Single changes to a minibinder against Alba

The target was the DNA/RNA-binding protein Alba, from the Asgard group.

Target sequence: MAKNEKKTKASKTEEKKTAKKATATKEPKEKAPSTKETKEKPENTIFVGSRPAMVYVLAVMTCFNEGKAKEVKICARGRAISTAVDVAELVRNRFITNLKVKSITTSTESVVRREGGGEANVSAIEIVLAK

Starting binder sequence: DEEGDEEDEEQRRIFRRFVREFADYVRENGADEEAIAAYRRFARSYKNKGLKDAYERGERILKELLQ

Co-folded model of the target and the binder:
């Protein structure tokens, strides 16, 4: 069943978010994401999440190459912090070797757990790579 | 100032190295639509800089990987 005809549910939430497909009639929930990530940050900021590091490496490289950026910020929280460091090191050691780590800043942020679980504090990092 | 051919060769070297690394990633993990789109944006930035030969090589490699 799930593998045969269920592809329909594969509405390709694509964000690999296979969470619920129970026609959550309320799609307005998606607008929250647009508020928290698109225009709030500078164009040269990459938020590292649960995707493979290569996706974020591509984004950083493109910022430097396409956008002529002088600096790129790599931001992450919690478990993604390790990936953010990997991304920064890959870019500057393997691909754009004249980059410097201009700054690294840490902080504590509050996040809402995905499952009605209230809020939790997580560690966060901001890594600035500059030419 | 090393512009001209030397800068272009450095950019080609960077691109070729990255394409190889991305191809290895795809062989081991597959590639979802987001990764492919990100790669194409990156590759197009090289075409837009006038390095069409590097871009075309990368596209050929990607097509072979994806069928």
């Amino acid at each position: 069943m799930a593998k045969n005809e269920k592809k329909t549910k594969a509405s390709k939430t694509e964000e690999k978010k296979t969470a619920k497909k129970a026609t959550a009639t309320k799609e307005p929930k998606e607008k929250a994401p647009s508020t928290k990530e698109t225009k709030e940050k500078p164009e040269n900021t990459i938020f590292v999440g649960s995707r493979p590091a290569m996706v974020y490496v591509l984004a950083v490289m493109t910022c430097f190459n396409e956008g002529k950026a002088k600096e790129v910020k790599i931001c992450a929280r919690g478990r993604a912090i390790s990936t953010a460091v990997d991304v920064a090191e890959l870019v500057r050691n393997r691909f754009i070797t004249n980059l410097k780590v201009k700054s690294i800043t840490t902080s504590t942020e509050s996040v809402v757990r995905r499952e009605g679980g209230g809020e939790a504090n997580v560690s966060a990092i901001e890594i600035v790579l500059a030419k | 100032d090393e512009e001209g051919d030397e800068e272009d060769e450095e950019q080609r070297r960077i691109f070729r190295r990255f394409v190889r690394e991305f191809a290895d990633y795809v062989r081991e993990n597959g590639a979802d639509e987001e990764a492919i789109a990100a790669y194409r944006r990156f590759a197009r930035s090289y075409k837009n800089k006038g390095l069409k030969d590097a871009y075309e090589r990368g596209e050929r490699i990607l097509k072979e990987l994806l069928q």

Every structure here is a modeled complex of target and binder, and every binding outcome is a prediction from those models, not a measurement.

Mutant 1. Glu21Arg, in the binder's first helix, was strongly disfavored by the calculation relative to the starting design, the first incumbent. Glu21 had formed a salt bridge with target Arg94 and rested against target Phe95. With arginine there, the model found no reliable placement for the binder. The change put a positive charge opposite another, so an attraction probably became a repulsion.

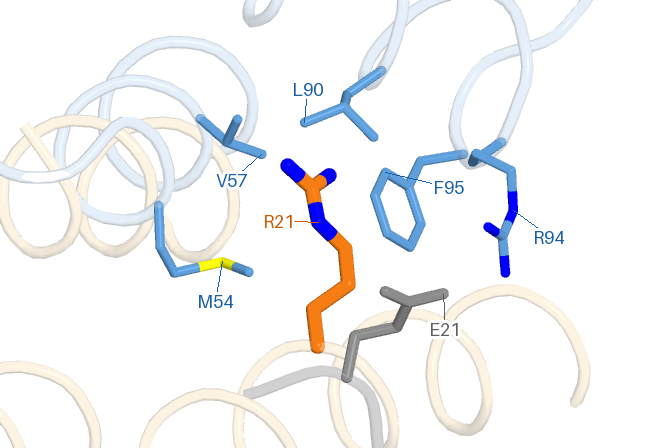
Glu21Arg laid onto the earlier pose near target Arg94 and Phe95, with the old side chain in gray, the new one in orange and target residues in blue. Throughout, dashed lines are the polar contacts of just the one model drawn; a bond that most other predictions lack is treated as absent in the text.

Mutant 2. Phe42His, in the second helix, made the binder less likely to bind, by the model. Phe42 had lain against target Leu58 and Met61, and the mutant had no dependable pose. Histidine keeps a flat ring but is smaller and more polar, which probably suited these two hydrophobic side chains poorly.

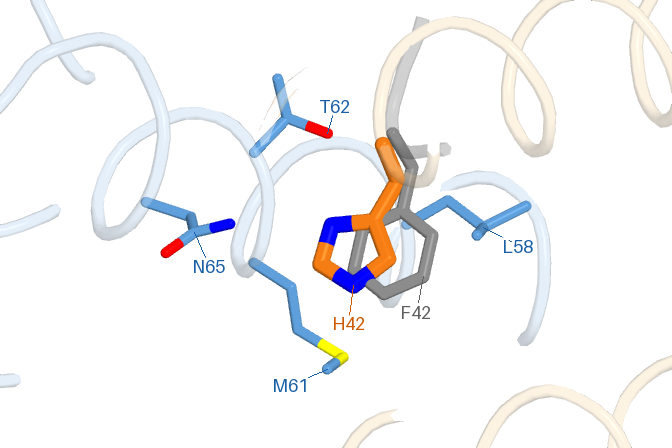
Phe42His beside target Leu58, Met61, Thr62 and Asn65.

Mutant 3. The calculation disfavored Ser45Gly, also in the second helix. Ser45 had hydrogen-bonded to target Asn65 and sat against target Glu66, whereas glycine only grazed Glu66. Further away, binder Phe18 lost contact with target Val57, and binder Phe22 and Tyr39 lost target Leu58. Removing the side chain may have loosened the fit generally, and glycine also tends to destabilize helices.

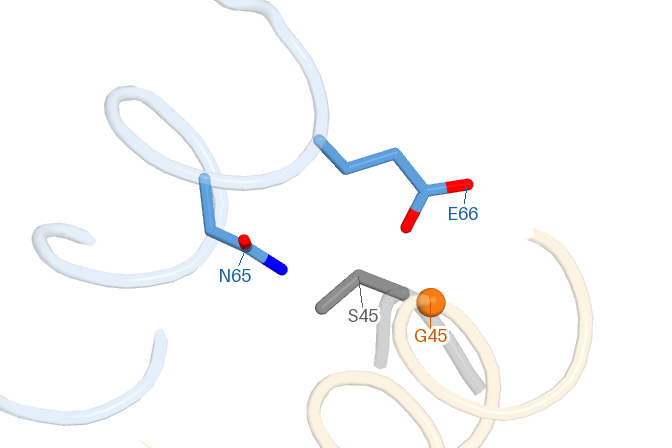
Ser45Gly beside target Asn65 and Glu66.

Mutant 4. With Ile14Arg, in the first helix, the binder was less likely to bind, by the model. Ile14 had only brushed target Met61 and Phe95, and arginine made no consistent contact at all. Binder Phe18 gained target Met61 but lost Val57, while binder Phe22 and Tyr25 came away from target Leu58 and Pro52, respectively. A long, charged side chain at this hydrophobic edge may have shifted how the helix sat.

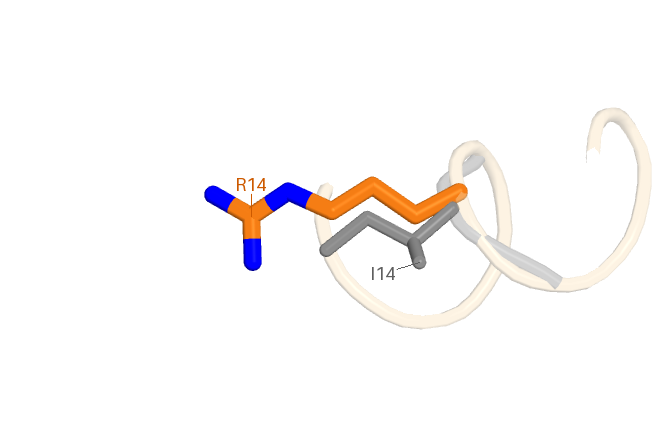
Ile14Arg, with the old binder laid onto the new pose and no target residue near enough to be drawn.

Mutant 5. Glu34Arg, near the start of the second helix, was heavily disfavored by the calculation. Glu34 had lain alongside Arg51, in a target loop, and formed a salt bridge with it. The mutant could not be placed on the target with confidence. Reversing the charge probably removed an anchor and set two arginines against each other.

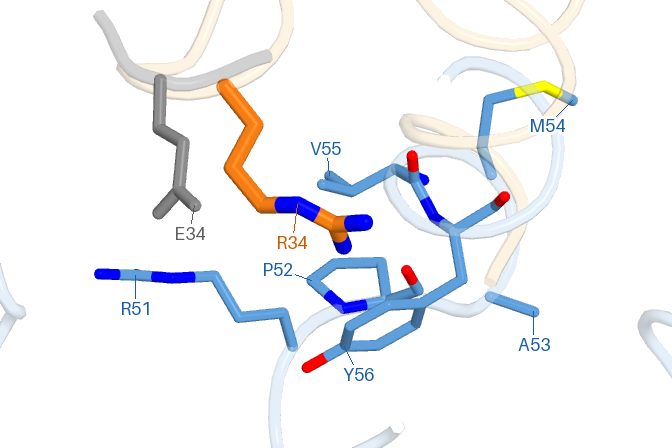
Glu34Arg laid onto the earlier pose, near target Arg51, Pro52 and Val55.

Mutant 6. Ser45Asp left the binder much less likely to bind, by the model. Serine's hydrogen bond to target Asn65 and its contact with target Glu66 gave way to a complex with no trustworthy arrangement. Aspartate holds its negative charge close to the backbone, with little freedom to turn it from Glu66, and it is a poor helix former. Either could have contributed.

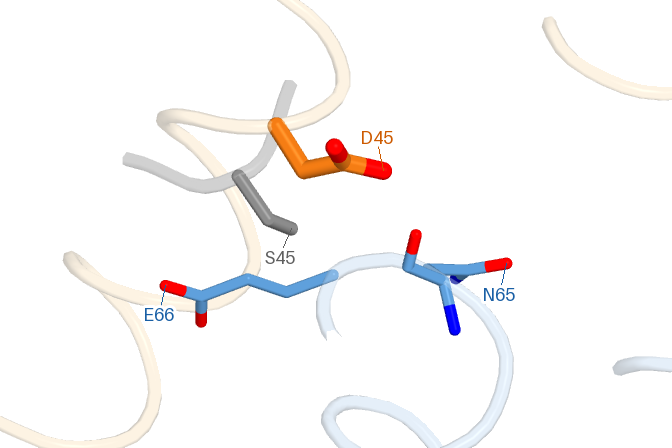
Ser45Asp beside target Asn65 and Glu66.

Mutant 7. The calculation strongly disfavored Glu34Lys. As with arginine, the side chain that had paired with target Arg51 was replaced by a positive one, and no reliable pose emerged. Two differently shaped basic residues had given the same result, which pointed to charge as the likely cause.

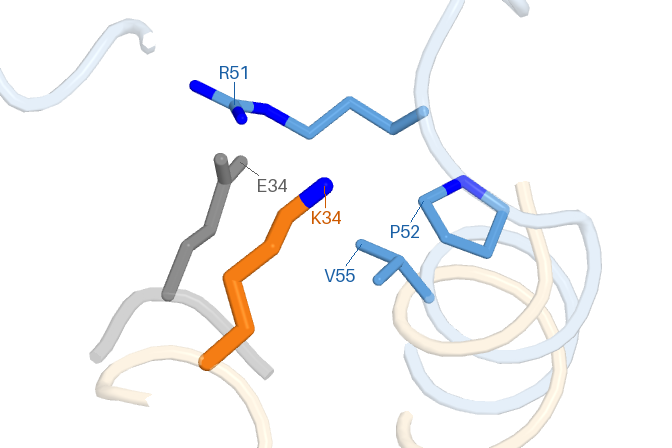
Glu34Lys laid onto the earlier pose, near target Arg51, Pro52 and Val55.

Mutant 8. Glu21Pro was far less likely to bind than the incumbent, by the model. The binder's placement became uncertain. Proline cannot replace glutamate's salt bridge to target Arg94, and it lacks the backbone NH needed within a helix. Loss of the charge pair was common to both changes at position 21, although helix distortion may have added to the cost here.

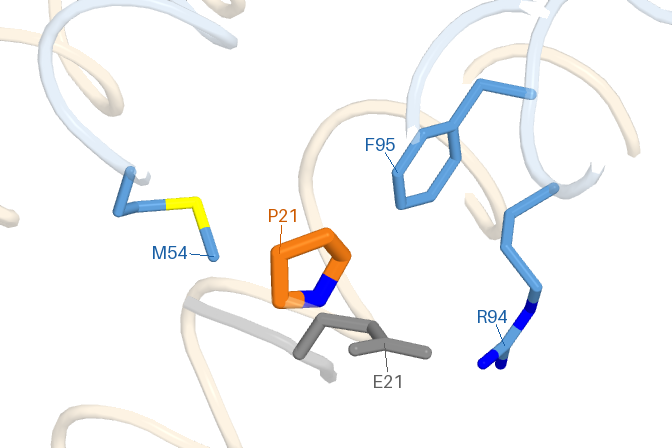
Glu21Pro laid onto the earlier pose, near target Met54, Arg94 and Phe95.

Mutant 9. Phe18Met, in the first helix, was strongly favored by the calculation and became the incumbent. Phe18 had touched target Met54, Val57, Leu58 and Phe95, while methionine kept only Leu58 and Phe95. A wider spread of contacts was therefore no guide to the outcome. A flexible, unbranched hydrophobic chain may have fitted between these residues more comfortably than a rigid ring, though the contacts alone did not establish this.

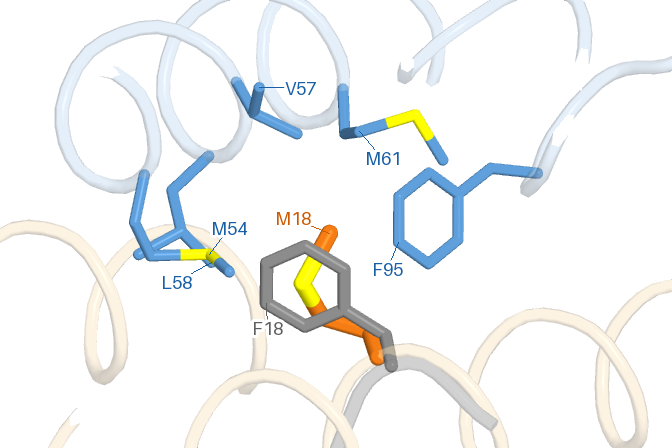
Phe18Met among target Met54, Val57, Leu58, Met61 and Phe95.

Mutant 10. Met18Tyr made the new incumbent much less likely to bind, by the model. Methionine had nestled against target Leu58 and Phe95, but tyrosine yielded no convincing pose. It restored a rigid ring and added a hydroxyl in nonpolar surroundings. Both aromatic residues had now fared much worse than methionine, consistent with a site that prefers a slimmer, adaptable side chain.

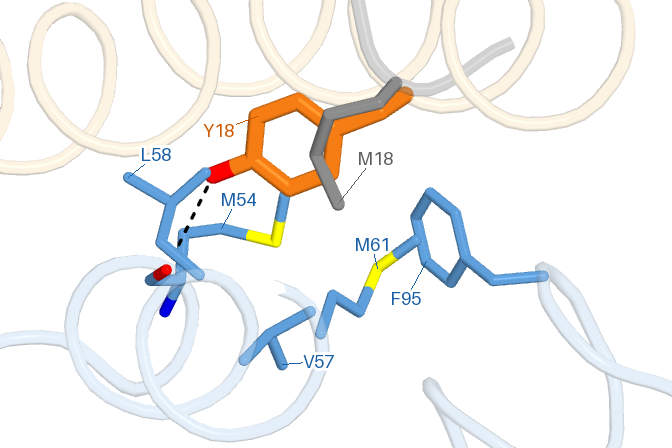
Met18Tyr among target Met54, Val57, Leu58, Met61 and Phe95.

Mutant 11. Arg17Trp, in the first helix, was disfavored by the calculation. Arg17 had rested on target Phe95, with its charge close to that of target Arg94. Tryptophan removed this apparent repulsion and lay against both residues, so the contacts did not explain the loss. One possibility is that arginine's flexibility, or a cation–π attraction to Phe95, was worth more than the extra bulk.

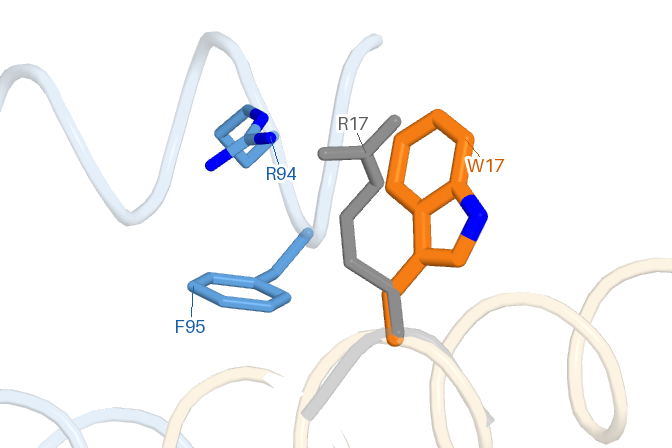
Arg17Trp near target Arg94 and Phe95, with the old binder laid onto the new pose.

Mutant 12. The calculation weighed heavily against Phe22Gln, also in the first helix. In the incumbent, Phe22 sat against target Met54 and Leu58, and glutamine made only glancing contact with them. Binder Arg17 also moved away from target Arg94, but easing that like-charge pairing did not rescue the mutant. The polar amide probably left uncovered a hydrophobic surface that the ring had buried.

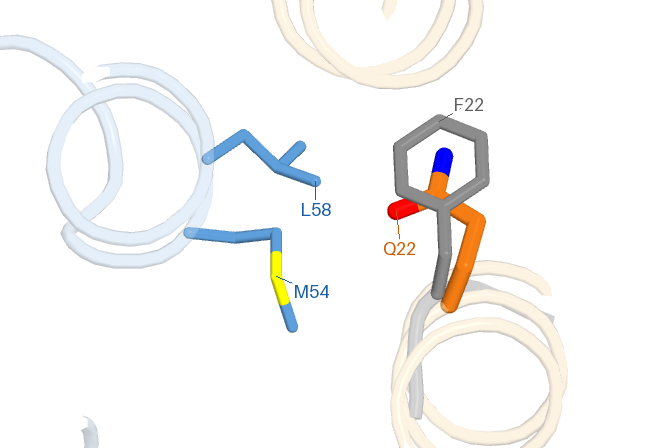
Phe22Gln beside target Met54 and Leu58.

Mutant 13. Ser45Glu was about as likely to bind as the incumbent, by the model, and was not kept. Glutamate stayed against target Asn65 and Glu66, but gave up serine's hydrogen bond to Asn65 and brought a like charge near Glu66. Binder Tyr46 gained a hydrogen bond to Asn65, perhaps compensating, while binder Lys49 no longer leaned on that residue. Negative charge alone thus seemed an incomplete explanation for the aspartate result. Glutamate's greater reach and better helix propensity may have mattered, although aspartate had been tested before Met18 was present.

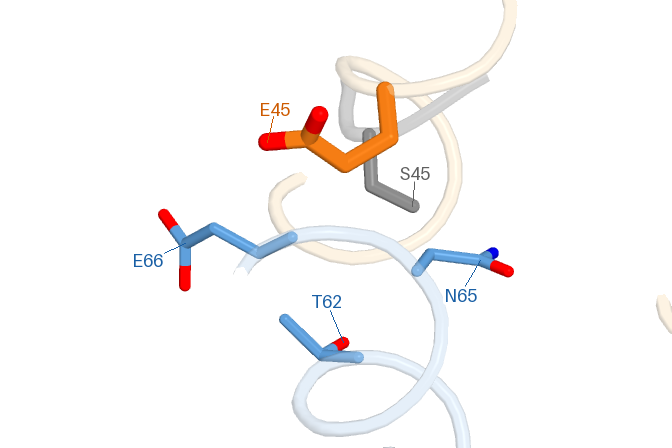
Ser45Glu beside target Thr62, Asn65 and Glu66.

Mutant 14. Ser45Thr was favored by the calculation and became the incumbent, retaining Met18. Like serine, threonine hydrogen-bonded to target Asn65 and sat against both Asn65 and Glu66. Binder Tyr46 lost its contact with Asn65, and no new partner appeared to explain the gain. The added methyl group may have filled the space more closely or held the hydroxyl in a useful orientation.

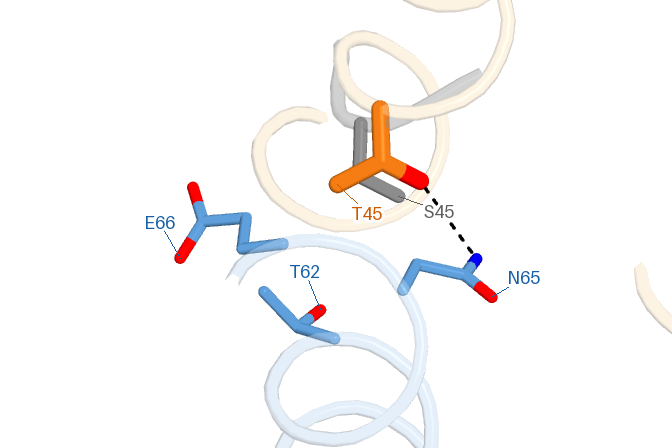
Ser45Thr beside target Thr62, Asn65 and Glu66.

Mutant 15. Ile14Tyr left the binder far less likely to bind, by the model. Ile14 lay against target Phe95 in the incumbent. Tyrosine kept that contact and added a hydrogen bond to target Thr97, so the contacts offered no explanation for the drop. Taken with the arginine mutant, the result suggested that this position accommodates a compact hydrophobic residue better than a longer one with a polar tip.

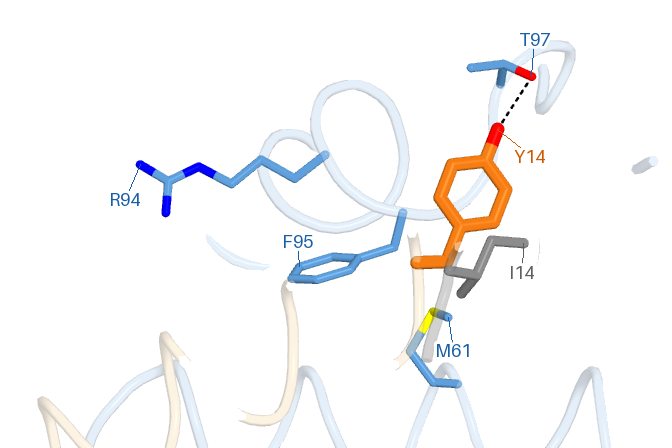
Ile14Tyr near target Met61, Arg94, Phe95 and Thr97.

Mutant 16. The calculation was essentially indifferent to Glu34Asp, and the incumbent stayed. Aspartate preserved both the close contact and the salt bridge with target Arg51. Set beside the two charge reversals, this suggested that the sign of the charge mattered more than side-chain length, perhaps because a long arginine on a loop can adjust to its partner.

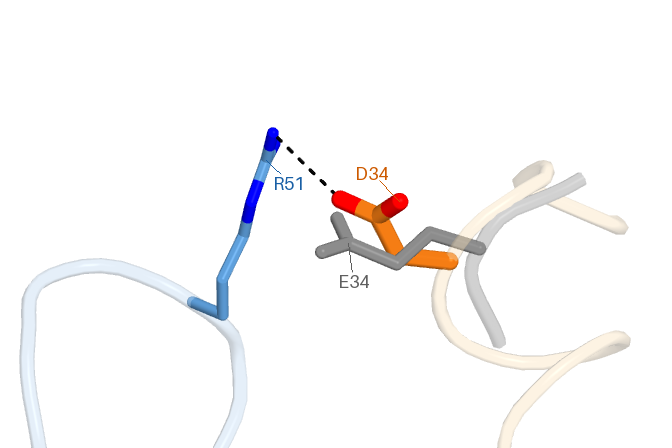
Glu34Asp beside target Arg51.

Mutant 17. Ala43Leu, in the second helix, was neither favored nor disfavored by the calculation and was not carried forward. Neither residue had a lasting contact with the target. Nearby, binder Thr45 traded target Glu66 for Thr62, binder Tyr46 gained a hydrogen bond to target Asn65, and binder Lys49 moved its hydrogen bond to the Asn65 backbone. Binder Ile14 also lost target Phe95. These rearrangements apparently balanced out or mattered little.

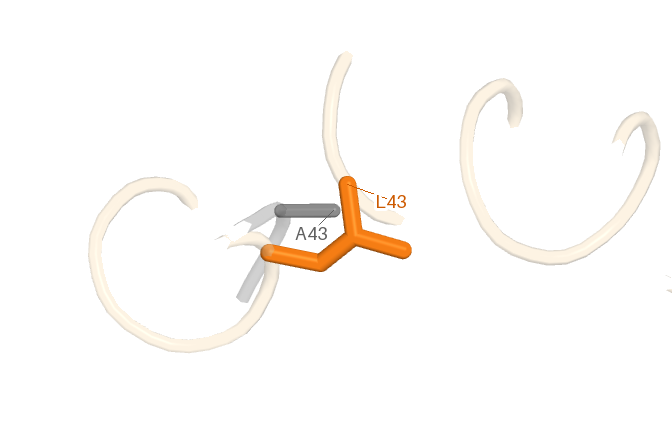
Ala43Leu, with no target residue near enough to be drawn.

Mutant 18. Asp8Glu, early in the first helix, left the modeled likelihood of binding about the same and was not adopted. Neither acid engaged the target consistently. Binder Tyr46 gained contact with target Asn65, binder Lys49 lost its hydrogen bond to that residue, and binder Arg17 no longer rested against target Arg94. That these contacts shifted after a mild change away from the interface suggested they were loosely held.

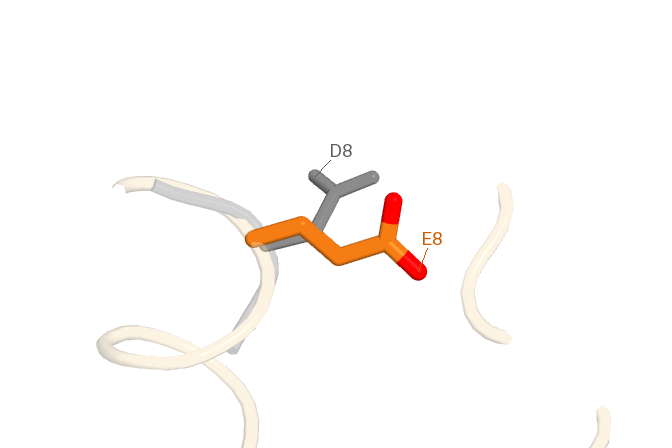
Asp8Glu, with the old binder laid onto the new pose and no target residue near enough to be drawn.

Mutant 19. Tyr25Leu, in the first helix, was no more or less likely to bind, by the model, and the incumbent stood. Tyr25 had covered target Pro52 and Met54, while leucine reached only Pro52. Binder Phe22 also lost Met54, which binder Glu21 picked up. An aliphatic side chain seemed sufficient here, with no evident need for the ring or its hydroxyl.

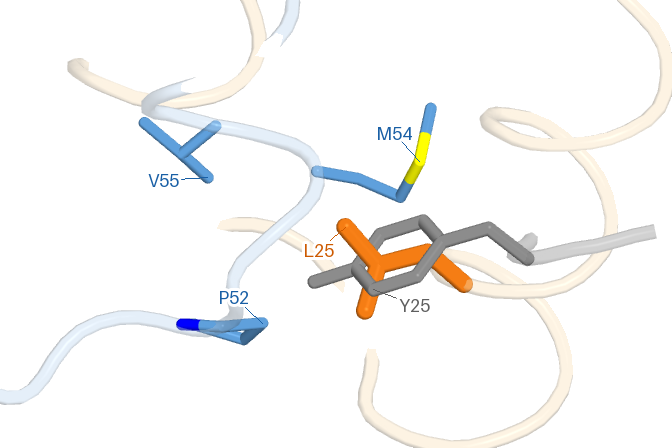
Tyr25Leu beside target Pro52, Met54 and Val55.

The best design overall was mutant 14, carrying Phe18Met and Ser45Thr. The calculation strongly favored it over the starting design and modeled its interface with confidence.

Final binder sequence: DEEGDEEDEEQRRIFRRMVREFADYVRENGADEEAIAAYRRFARTYKNKGLKDAYERGERILKELLQ

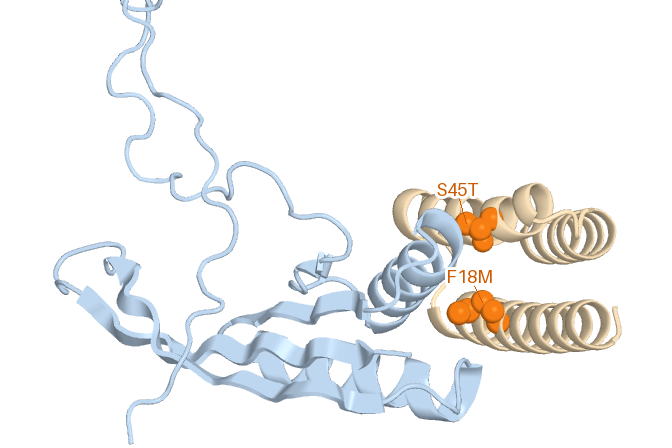
The final complex, with the target in pale blue, the binder in pale orange and the changed side chains, Met18 and Thr45, as orange spheres.

Against this target, the predictions favored hydrophobic cover over Met54, Leu58, Met61 and Phe95. On the binder, that meant flexible methionine at 18 in preference to an aromatic ring, phenylalanine at 22 and 42, and compact isoleucine at 14. Binder Ala38 and Tyr39 also met target Leu58 but were never varied, and position 25 accepted tyrosine or leucine against target Pro52. Around this core, the predictions favored acids facing the target's arginines: glutamate at binder position 21 for Arg94, and glutamate or aspartate at 34 for Arg51. Against target Asn65 and Glu66, threonine did best at binder position 45, with serine and glutamate behind it.

The changes to avoid, by the model, were positive charge at binder positions 21 or 34, proline at 21, polar replacements at 22 or 42, and glycine or aspartate at 45. Arginine or tyrosine at 14 and tryptophan in place of Arg17 were also disfavored. Added contacts did not in themselves improve predicted binding, and the gains came from modest changes that kept the chemical character of positions already touching the target.